The target is a nucleotidyltransferase from Bacteroidota. Its site centres on a helix carrying the aromatic residues Y54, F55, Y58, F59 and Y63 and the acidic D60, E66 and D67. Beside this lies a second stretch of the target, running from a strand (L75 to E77) through a helical segment (K79, S80) to R82 in a loop.

Target sequence: MSYIDSHIDSINALCIKYNVNSLHVFGSAVTDRFNEDSDIDFLVVFESPVKYDYFNNYFDFKYALEDLLKRNIDLVEMKSIRNKYFLNEVNATKRKIYGN

The binder is an antibody Fv, numbered sequentially along each chain.

Starting design: VH: EVQLVQSGAEVKKPGASVKVSCKASGYTFTNQFIHWVRQAPGQGLEWIGGINTGIGETFYRRKFQGRVTMTADTSTSTVYMELSSLRSEDTAVYYCAREGKLSGLAFAYWGQGTLVTVSS VL: DVQVTQSPSSLSASVGDRVTITCRSSQSLELLPGRNMLSWYLHKPGKAPQLLIYEASKRASGVPDRFSGSGSGTDFTLTISSLQPEDFATYYCQQTYRSPLTFGQGTKVEIK

Co-folded model of the target and the binder:
Amino acid sequence: MSYIDSHIDSINALCIKYNVNSLHVFGSAVTDRFNEDSDIDFLVVFESPVKYDYFNNYFDFKYALEDLLKRNIDLVEMKSIRNKYFLNEVNATKRKIYGN
Amino acid sequence: EVQLVQSGAEVKKPGASVKVSCKASGYTFTNQFIHWVRQAPGQGLEWIGGINTGIGETFYRRKFQGRVTMTADTSTSTVYMELSSLRSEDTAVYYCAREGKLSGLAFAYWGQGTLVTVSS
Amino acid sequence: DVQVTQSPSSLSASVGDRVTITCRSSQSLELLPGRNMLSWYLHKPGKAPQLLIYEASKRASGVPDRFSGSGSGTDFTLTISSLQPEDFATYYCQQTYRSPLTFGQGTKVEIK
């Protein structure tokens, strides 16, 4: 978390640029097990894609986060969660970074 | 290990439809995109489009818009590509592919290919 | 749409030769400073394409170091430093900057 917190202003700027409604971090990034080799898992909800290209926006946001945070980013959309054990992990660890 | 296994070869007449399957294993199916690429005889690789398998959002190359439909069945970890109003120029090997974890949109994983032959 | 064009369309070479293939894009593929969204693939008849290089210069897992990529912006090069018997194939560049994810027309590398 301290690594994420140190970039919070930049992460928020990216959320605005790439049409993000809300962003949470979850998984190992919110635990003491987080290290320089750890992936960062984000839970994202985008604004409705009326005024932007969904595909390009998704990957541009992912790439920008990877460049900012210098590691692989797993970008999970909230509507895609099906697995009960994965949902439990998300709910147990998620922390809001941006939005409502 | 990531694997993409496709359905077998198809022979179709002009005007028919074909539905090719791509069964995924070795990763979380709903966190990734599946793309479709084809190669007609004597031609290069051509990207058709893809699907976000977790939310069902599709994106198609304009020349296929209106003839292609991609769907995902999360219970079987399988993506389908259906191409309708087939023409002889649709004869090709059709591949499903997935981006690599670190490679961005570069396709690190490929299915074995499905030959679709359209002939009268 | 972003178009990419390869040169040459084909070439003949011998085992041990240094081979270069170029790919030119209709617009810059530099998404972020130093990050150029171009990939290279090897394709043999009857097999699936194999990713060689991503983001212009990064070698994919398991790819021999005789394969290297370079370039930025609109001009890119794949180099095979010492051609091996298994390298006779068709090579494709692909831009991964913007949908649709377009491929070059291919470069066939044939035995002399």

Structures and outcomes alike are computed, not measured: each mutation's effect is inferred from how a predictive model rates the interface.

## Design 1: heavy-chain 99, light-chain 98

Changing E to D at heavy-chain position 99 and R to N at light-chain position 98 gives a design that scores below the start. The arginine lies against target N56 and forms a salt bridge with target D60, whereas the shorter, neutral asparagine only grazes N56. Either acid at heavy-chain 99 hardly meets the target, so the lost bridge is the likelier cause.

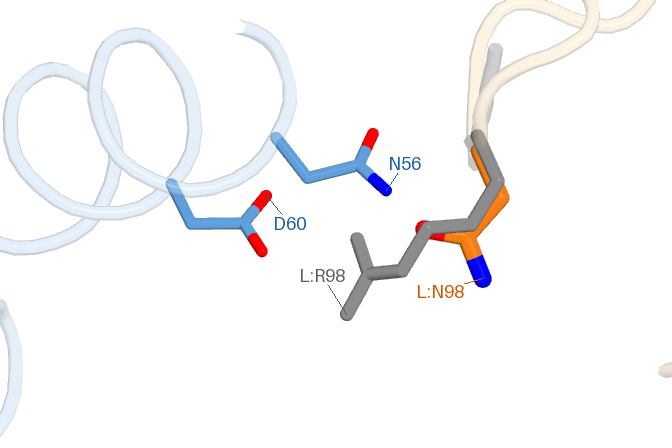
R to N at light-chain position 98, with the old side chain gray, the new one orange, and target N56 and D60 blue. Throughout, dashed lines are the polar contacts of just the one model drawn; the text counts only contacts that most of the models share.

## Design 2: heavy-chain 102

With L to G at heavy-chain position 102, the design scores above the start, and the mutation is kept. Leucine has no stable contact and glycine merely brushes target N72, so contacts do not explain the gain. Glycine may let the CDR-H3 loop settle more easily.

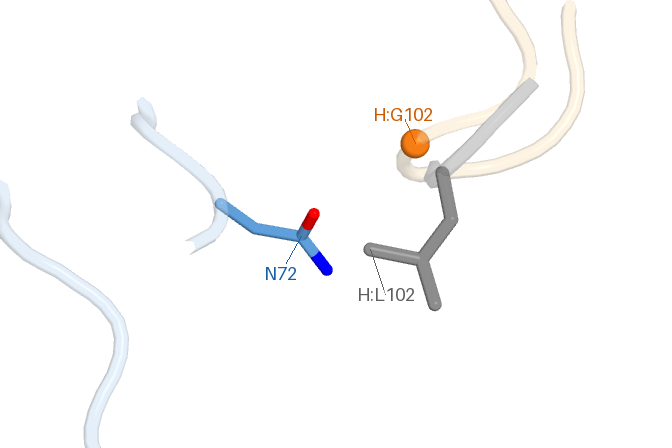
L to G at heavy-chain position 102, near target N72.

## Design 3: heavy-chain 105

L to F at heavy-chain position 105 scores below the best design so far. Leucine rests on target F55 and F59 while its backbone hydrogen-bonds to target Y63. Phenylalanine touches all three rings, but the bond shifts to heavy-chain G104, and light-chain S99 loses contact with target F55. The larger side chain may crowd its neighbours.

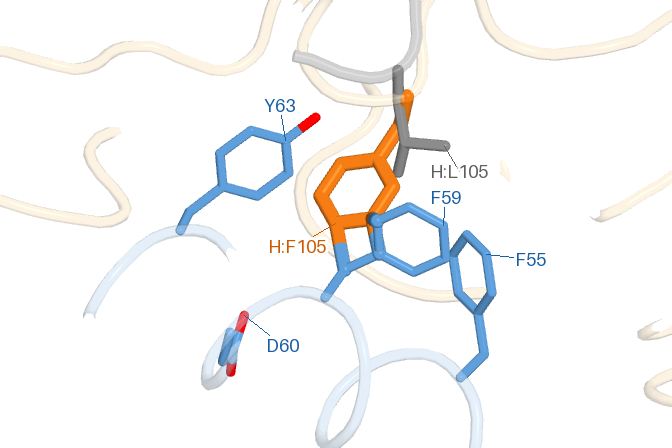
L to F at heavy-chain position 105, among target F55, F59, D60 and Y63.

## Design 4: heavy-chain 54 and 99, light-chain 98

This design combines G to N at heavy-chain position 54, E to D at heavy-chain position 99 and R to S at light-chain position 98. It scores below the best design so far. Heavy-chain 54 trades its backbone hydrogen bond to target R82 for a bond to target S80, the aspartate makes no lasting contact, and serine gives up the salt bridge to target D60. Any of these could contribute.

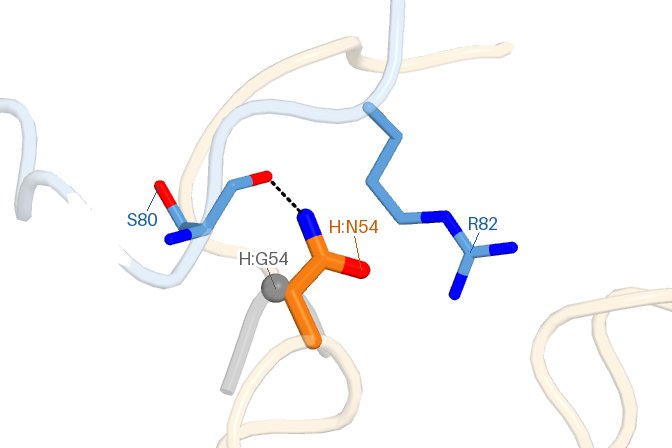
G to N at heavy-chain position 54, with target S80 and R82.

## Design 5: heavy-chain 52, 54 and 104

Three heavy-chain mutations, N to G at position 52, G to N at position 54 and G to N at position 104, together score far below the best design so far. Position 52 loses its hydrogen bonds to target Y54 and E77, and position 54 its bond to target R82. New bonds from heavy-chain N104 to target K62 and E66 apparently cannot compensate.

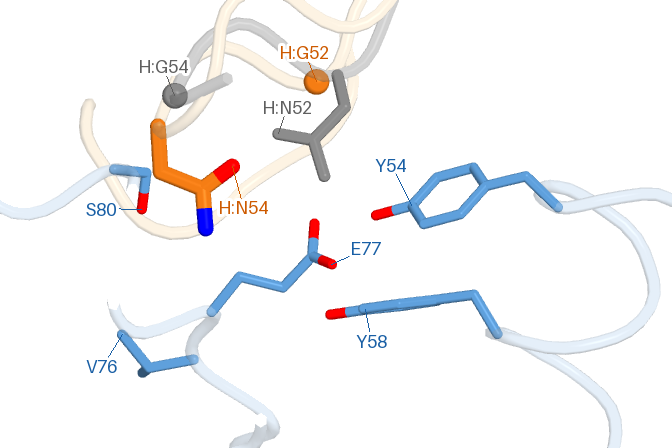
G to N at heavy-chain position 54 and N to G at 52, with target Y54, Y58, E77 and S80.

## Design 6: heavy-chain 52, light-chain 32

Pairing N to I at heavy-chain position 52 with L to F at light-chain position 32 scores far below the best design so far. Isoleucine still touches target Y54, but its side chain cannot hydrogen-bond to that residue or to target E77. Phenylalanine keeps the contacts with target Y63 and D67 and adds A64, so suspicion falls mainly on isoleucine.

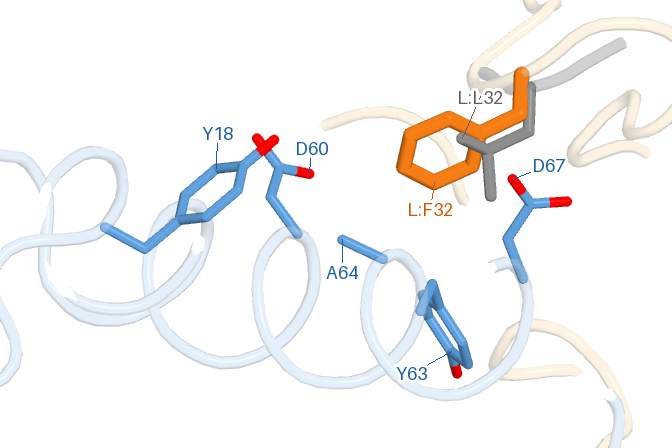
L to F at light-chain position 32, beside target Y63, A64 and D67.

## Design 7: heavy-chain 102, light-chain 99

G to L at heavy-chain position 102, with S to K at light-chain position 99, scores about level with the best design so far, and neither is kept. The restored leucine meets target N72. Lysine preserves serine's contacts with target F55 and N56 and adds a salt bridge to target D53, perhaps offsetting the removal of the favoured glycine.

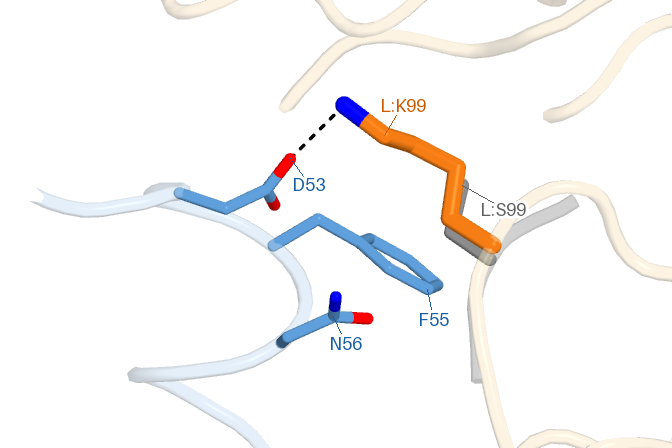
S to K at light-chain position 99, with target D53, F55 and N56.

## Design 8: heavy-chain 52, light-chain 99

Pairing N to H at heavy-chain position 52 with S to A at light-chain position 99 scores above the best design so far, and both carry forward. Histidine gives up the hydrogen bonds to target Y54 and E77 and lies against target Y58. Alanine retains serine's contacts, while heavy-chain W47 now reaches target F55. Better packing around the aromatic helix is a plausible reason, though neither mutation is tested alone.

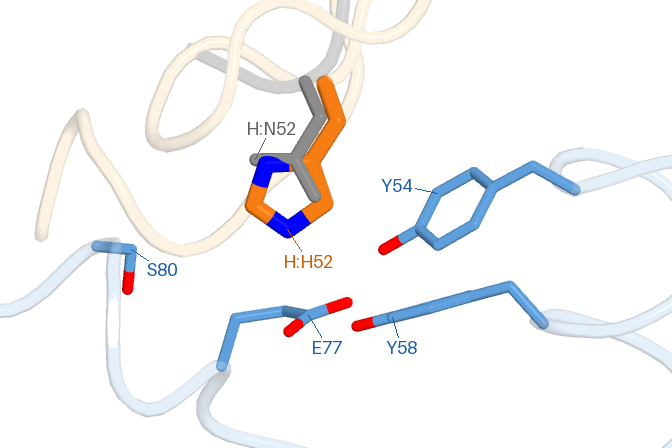
N to H at heavy-chain position 52, among target Y54, Y58, E77 and S80.

## Design 9: heavy-chain 55 and 101

With I to D at heavy-chain position 55 and K to S at heavy-chain position 101, the design scores far below the best so far. Isoleucine spans target Y54, E77, K79 and S80. Aspartate hydrogen-bonds to that tyrosine but brings a negative charge close to target E77, and serine loses lysine's salt bridge to target D39. Both changes probably suit this acidic surface poorly.

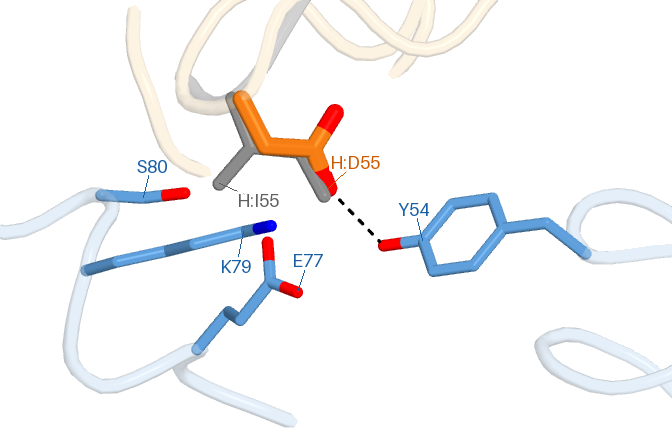
I to D at heavy-chain position 55, with target Y54, E77, K79 and S80.

## Design 10: heavy-chain 52 and 54

In the heavy chain, H to R at position 52 and G to N at position 54 score far below the best design so far. Arginine keeps the contact with target Y58, adding a hydrogen bond to target Y54 and a salt bridge to target E77. Asparagine bonds to target S80 without losing R82. These gains leave the drop unexplained, although heavy-chain W47, I55 and F59 each lose a contact.

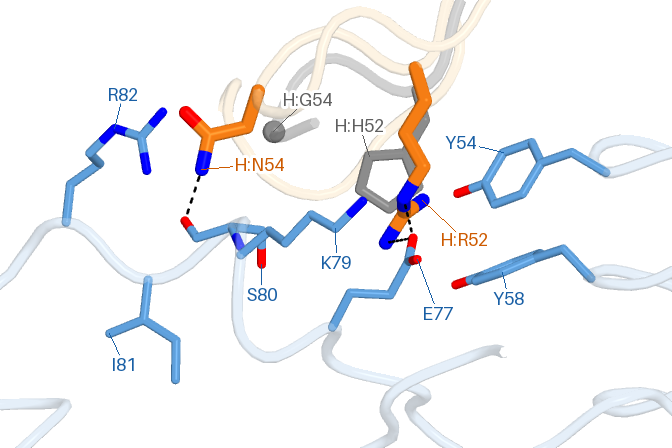
H to R at heavy-chain position 52 and G to N at 54, with target Y54, Y58, E77, S80 and R82.

## Design 11: heavy-chain 105

L to R at heavy-chain position 105 scores on a par with the best design so far, so leucine stays. Arginine keeps the contact with target F59 and the backbone bond to target Y63, exchanging packing against target F55 and Y63 for a hydrogen bond to target N56. Its long aliphatic stem may partly stand in for leucine.

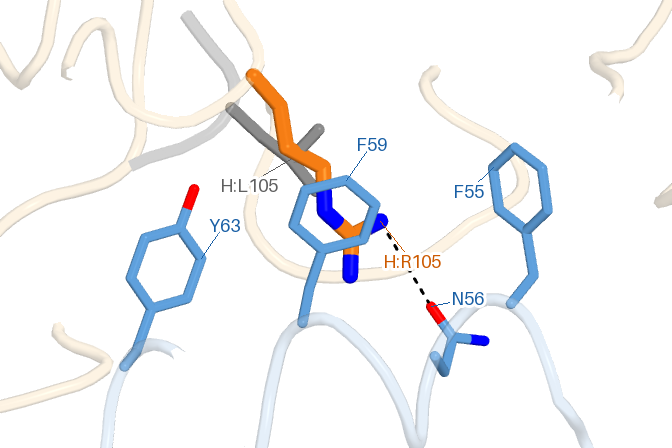
L to R at heavy-chain position 105, among target F55, N56, F59 and Y63.

## Design 12: heavy-chain 31 and 54

A design with N to S at heavy-chain position 31 and G to N at heavy-chain position 54 scores far below the best so far. Serine loses the contact with target V76. Asparagine at 54 leans on target S80, and the backbone bond to target R82 disappears. The recurrence of this asparagine in low-scoring designs suggests that it is a liability.

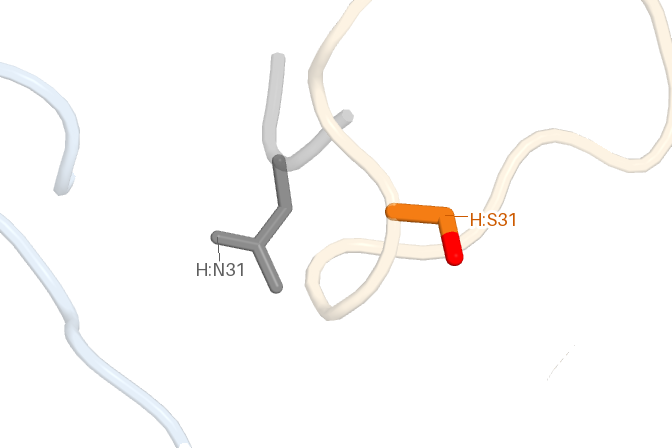
N to S at heavy-chain position 31, with the old binder laid onto the new pose and no target residue near enough to draw.

## Design 13: light-chain 98

On its own, R to Y at light-chain position 98 scores below the best design so far. Tyrosine still covers target N56 but has no charge to pair with target D60. Heavy-chain W47 and H52 also lose contacts with the helix. Together with designs 1 and 4, this suggests that a positive charge serves better here than bulk alone.

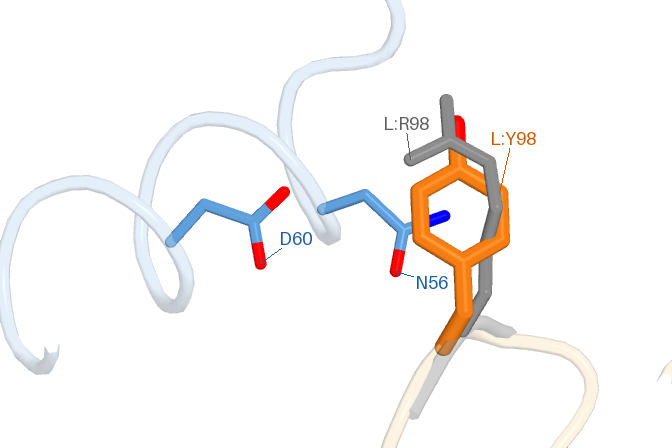
R to Y at light-chain position 98, beside target N56 and D60.

## Design 14: heavy-chain 31, 54 and 55

The heavy chain takes N to Y at position 31, G to S at position 54 and I to S at position 55, and the result scores far below the best design so far. Tyrosine extends the contact with target V76 to D74 and F86. Both serines bond to target S80, but the bond to target R82 and isoleucine's packing against target Y54 and K79 vanish, losses that may outweigh the gains.

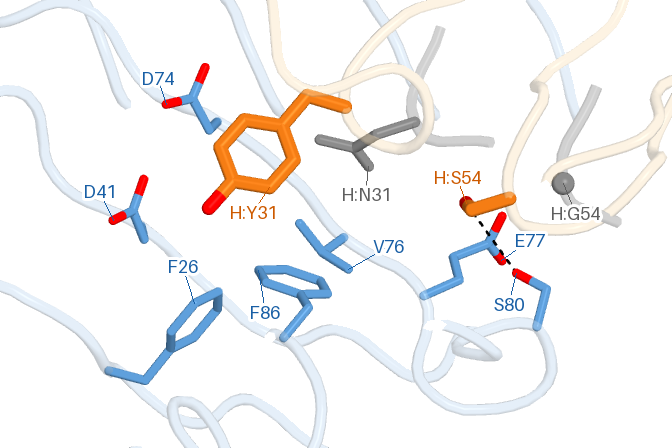
N to Y at heavy-chain position 31 and G to S at 54, with target D74, V76, S80 and F86.

## Design 15: heavy-chain 31

N to D at heavy-chain position 31 scores about the same as the best design so far and is not kept. Asparagine rests against target V76, while aspartate only skims it. That contact therefore seems to contribute little.

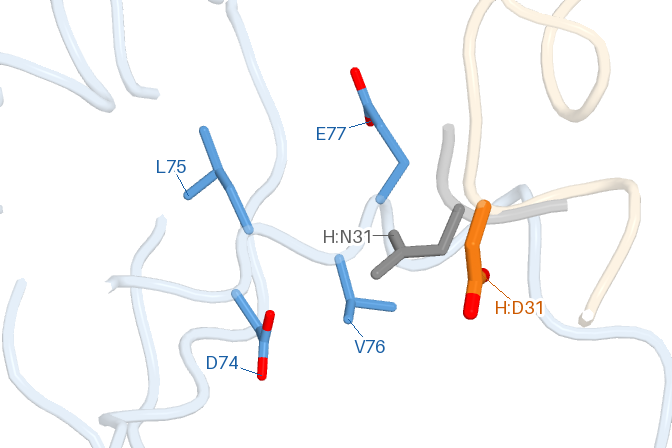
N to D at heavy-chain position 31, near target D74, L75, V76 and E77.

## Design 16: heavy-chain 54

Made alone, G to N at heavy-chain position 54 scores far below the best design so far. The backbone bond to target R82 survives and asparagine adds one to target S80, yet heavy-chain W47, H52 and F59 lose their contacts with target F55, Y58 and D53, respectively. Glycine may permit a loop shape or close approach that a side chain disturbs. This mutation could account for much of the decline in designs 4, 5, 10 and 12.

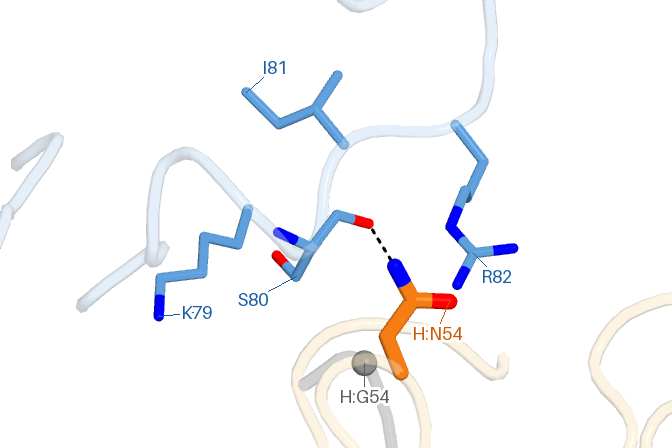
G to N at heavy-chain position 54, with target K79, S80, I81 and R82.

## Design 17: heavy-chain 55, light-chain 31 and 32

This design combines I to V at heavy-chain position 55, L to Y at light-chain position 31 and L to F at light-chain position 32. It scores above the best design so far, and all three are kept. Valine holds on to target E77 and K79 but no longer reaches Y54 or S80. Tyrosine keeps the contact with target Y63 and hydrogen-bonds to target D60, while phenylalanine spreads from target D67 onto Y63 and A64.

Broader coverage of the helix may explain the gain, though no mutation is isolated. The presence of phenylalanine here also supports blaming isoleucine in design 6.

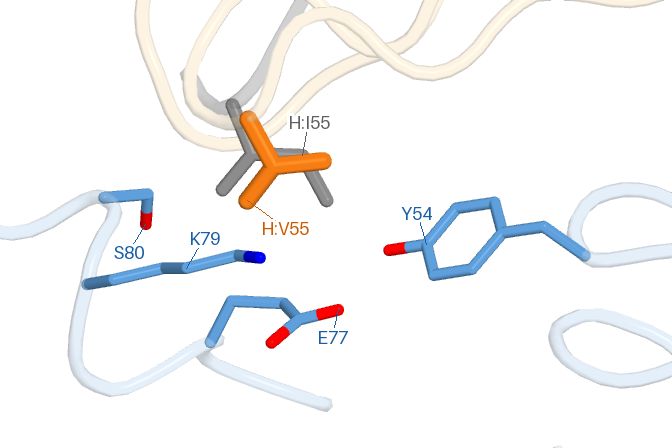
I to V at heavy-chain position 55, with target Y54, E77, K79 and S80.

## Design 18: heavy-chain 54, 55 and 102

Together, the heavy-chain mutations G to L at position 54, V to F at position 55 and G to P at position 102 score far below the best design so far. Leucine loses the backbone bond to target R82, phenylalanine exchanges target K79 for S80, and heavy-chain T30 loses its hold on that serine. Proline, like glycine, only grazes target N72. Crowding in CDR-H2 is a likely cause, though proline may also constrain CDR-H3.

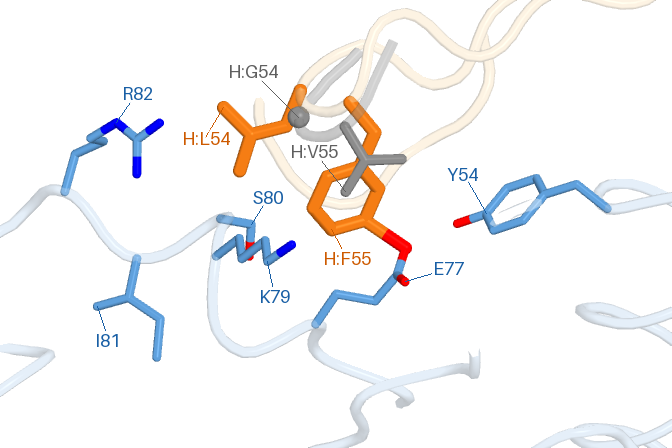
V to F at heavy-chain position 55 and G to L at 54, with target E77, K79, S80 and R82.

## What the target asks of a binder

Design 17 is the best overall, scoring far above the start with a confidently predicted interface. It differs from the start by heavy-chain H52, V55 and G102 and light-chain Y31, F32 and A99.

Final design: VH: EVQLVQSGAEVKKPGASVKVSCKASGYTFTNQFIHWVRQAPGQGLEWIGGIHTGVGETFYRRKFQGRVTMTADTSTSTVYMELSSLRSEDTAVYYCAREGKGSGLAFAYWGQGTLVTVSS VL: DVQVTQSPSSLSASVGDRVTITCRSSQSLEYFPGRNMLSWYLHKPGKAPQLLIYEASKRASGVPDRFSGSGSGTDFTLTISSLQPEDFATYYCQQTYRAPLTFGQGTKVEIK

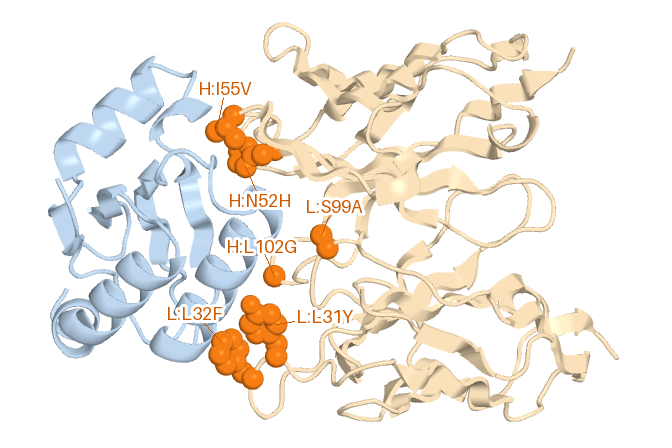
The whole final complex, with the target pale blue, the binder pale orange and the side chains that differ from the start as orange spheres.

The predictions favour aromatic and nonpolar side chains over the target's aromatic helix. Heavy-chain F33, H35, W47, H52, F59 and L105 cover the patch formed by target Y54, F55, Y58 and F59, helped by light-chain A99. Light-chain Y31, F32 and M37 gather around target Y63.

Around this core, the favoured designs meet acidic residues with positive charges: heavy-chain K101 pairs with target D39, and light-chain R35 with target E66. Arginine is also preferred at light-chain 98, although in the final model it touches target N56 without the earlier bridge to D60.

The clearest preference is for glycine at heavy-chain 54, whose backbone bonds to target R82. Glycine is favoured at heavy-chain 102 too, and valine or isoleucine at heavy-chain 55. The predictions argue against phenylalanine at heavy-chain 105, a neutral residue at light-chain 98 and, less certainly, an acid at heavy-chain 55. Above all, they disfavour adding a side chain at heavy-chain 54, even one that makes more local contacts.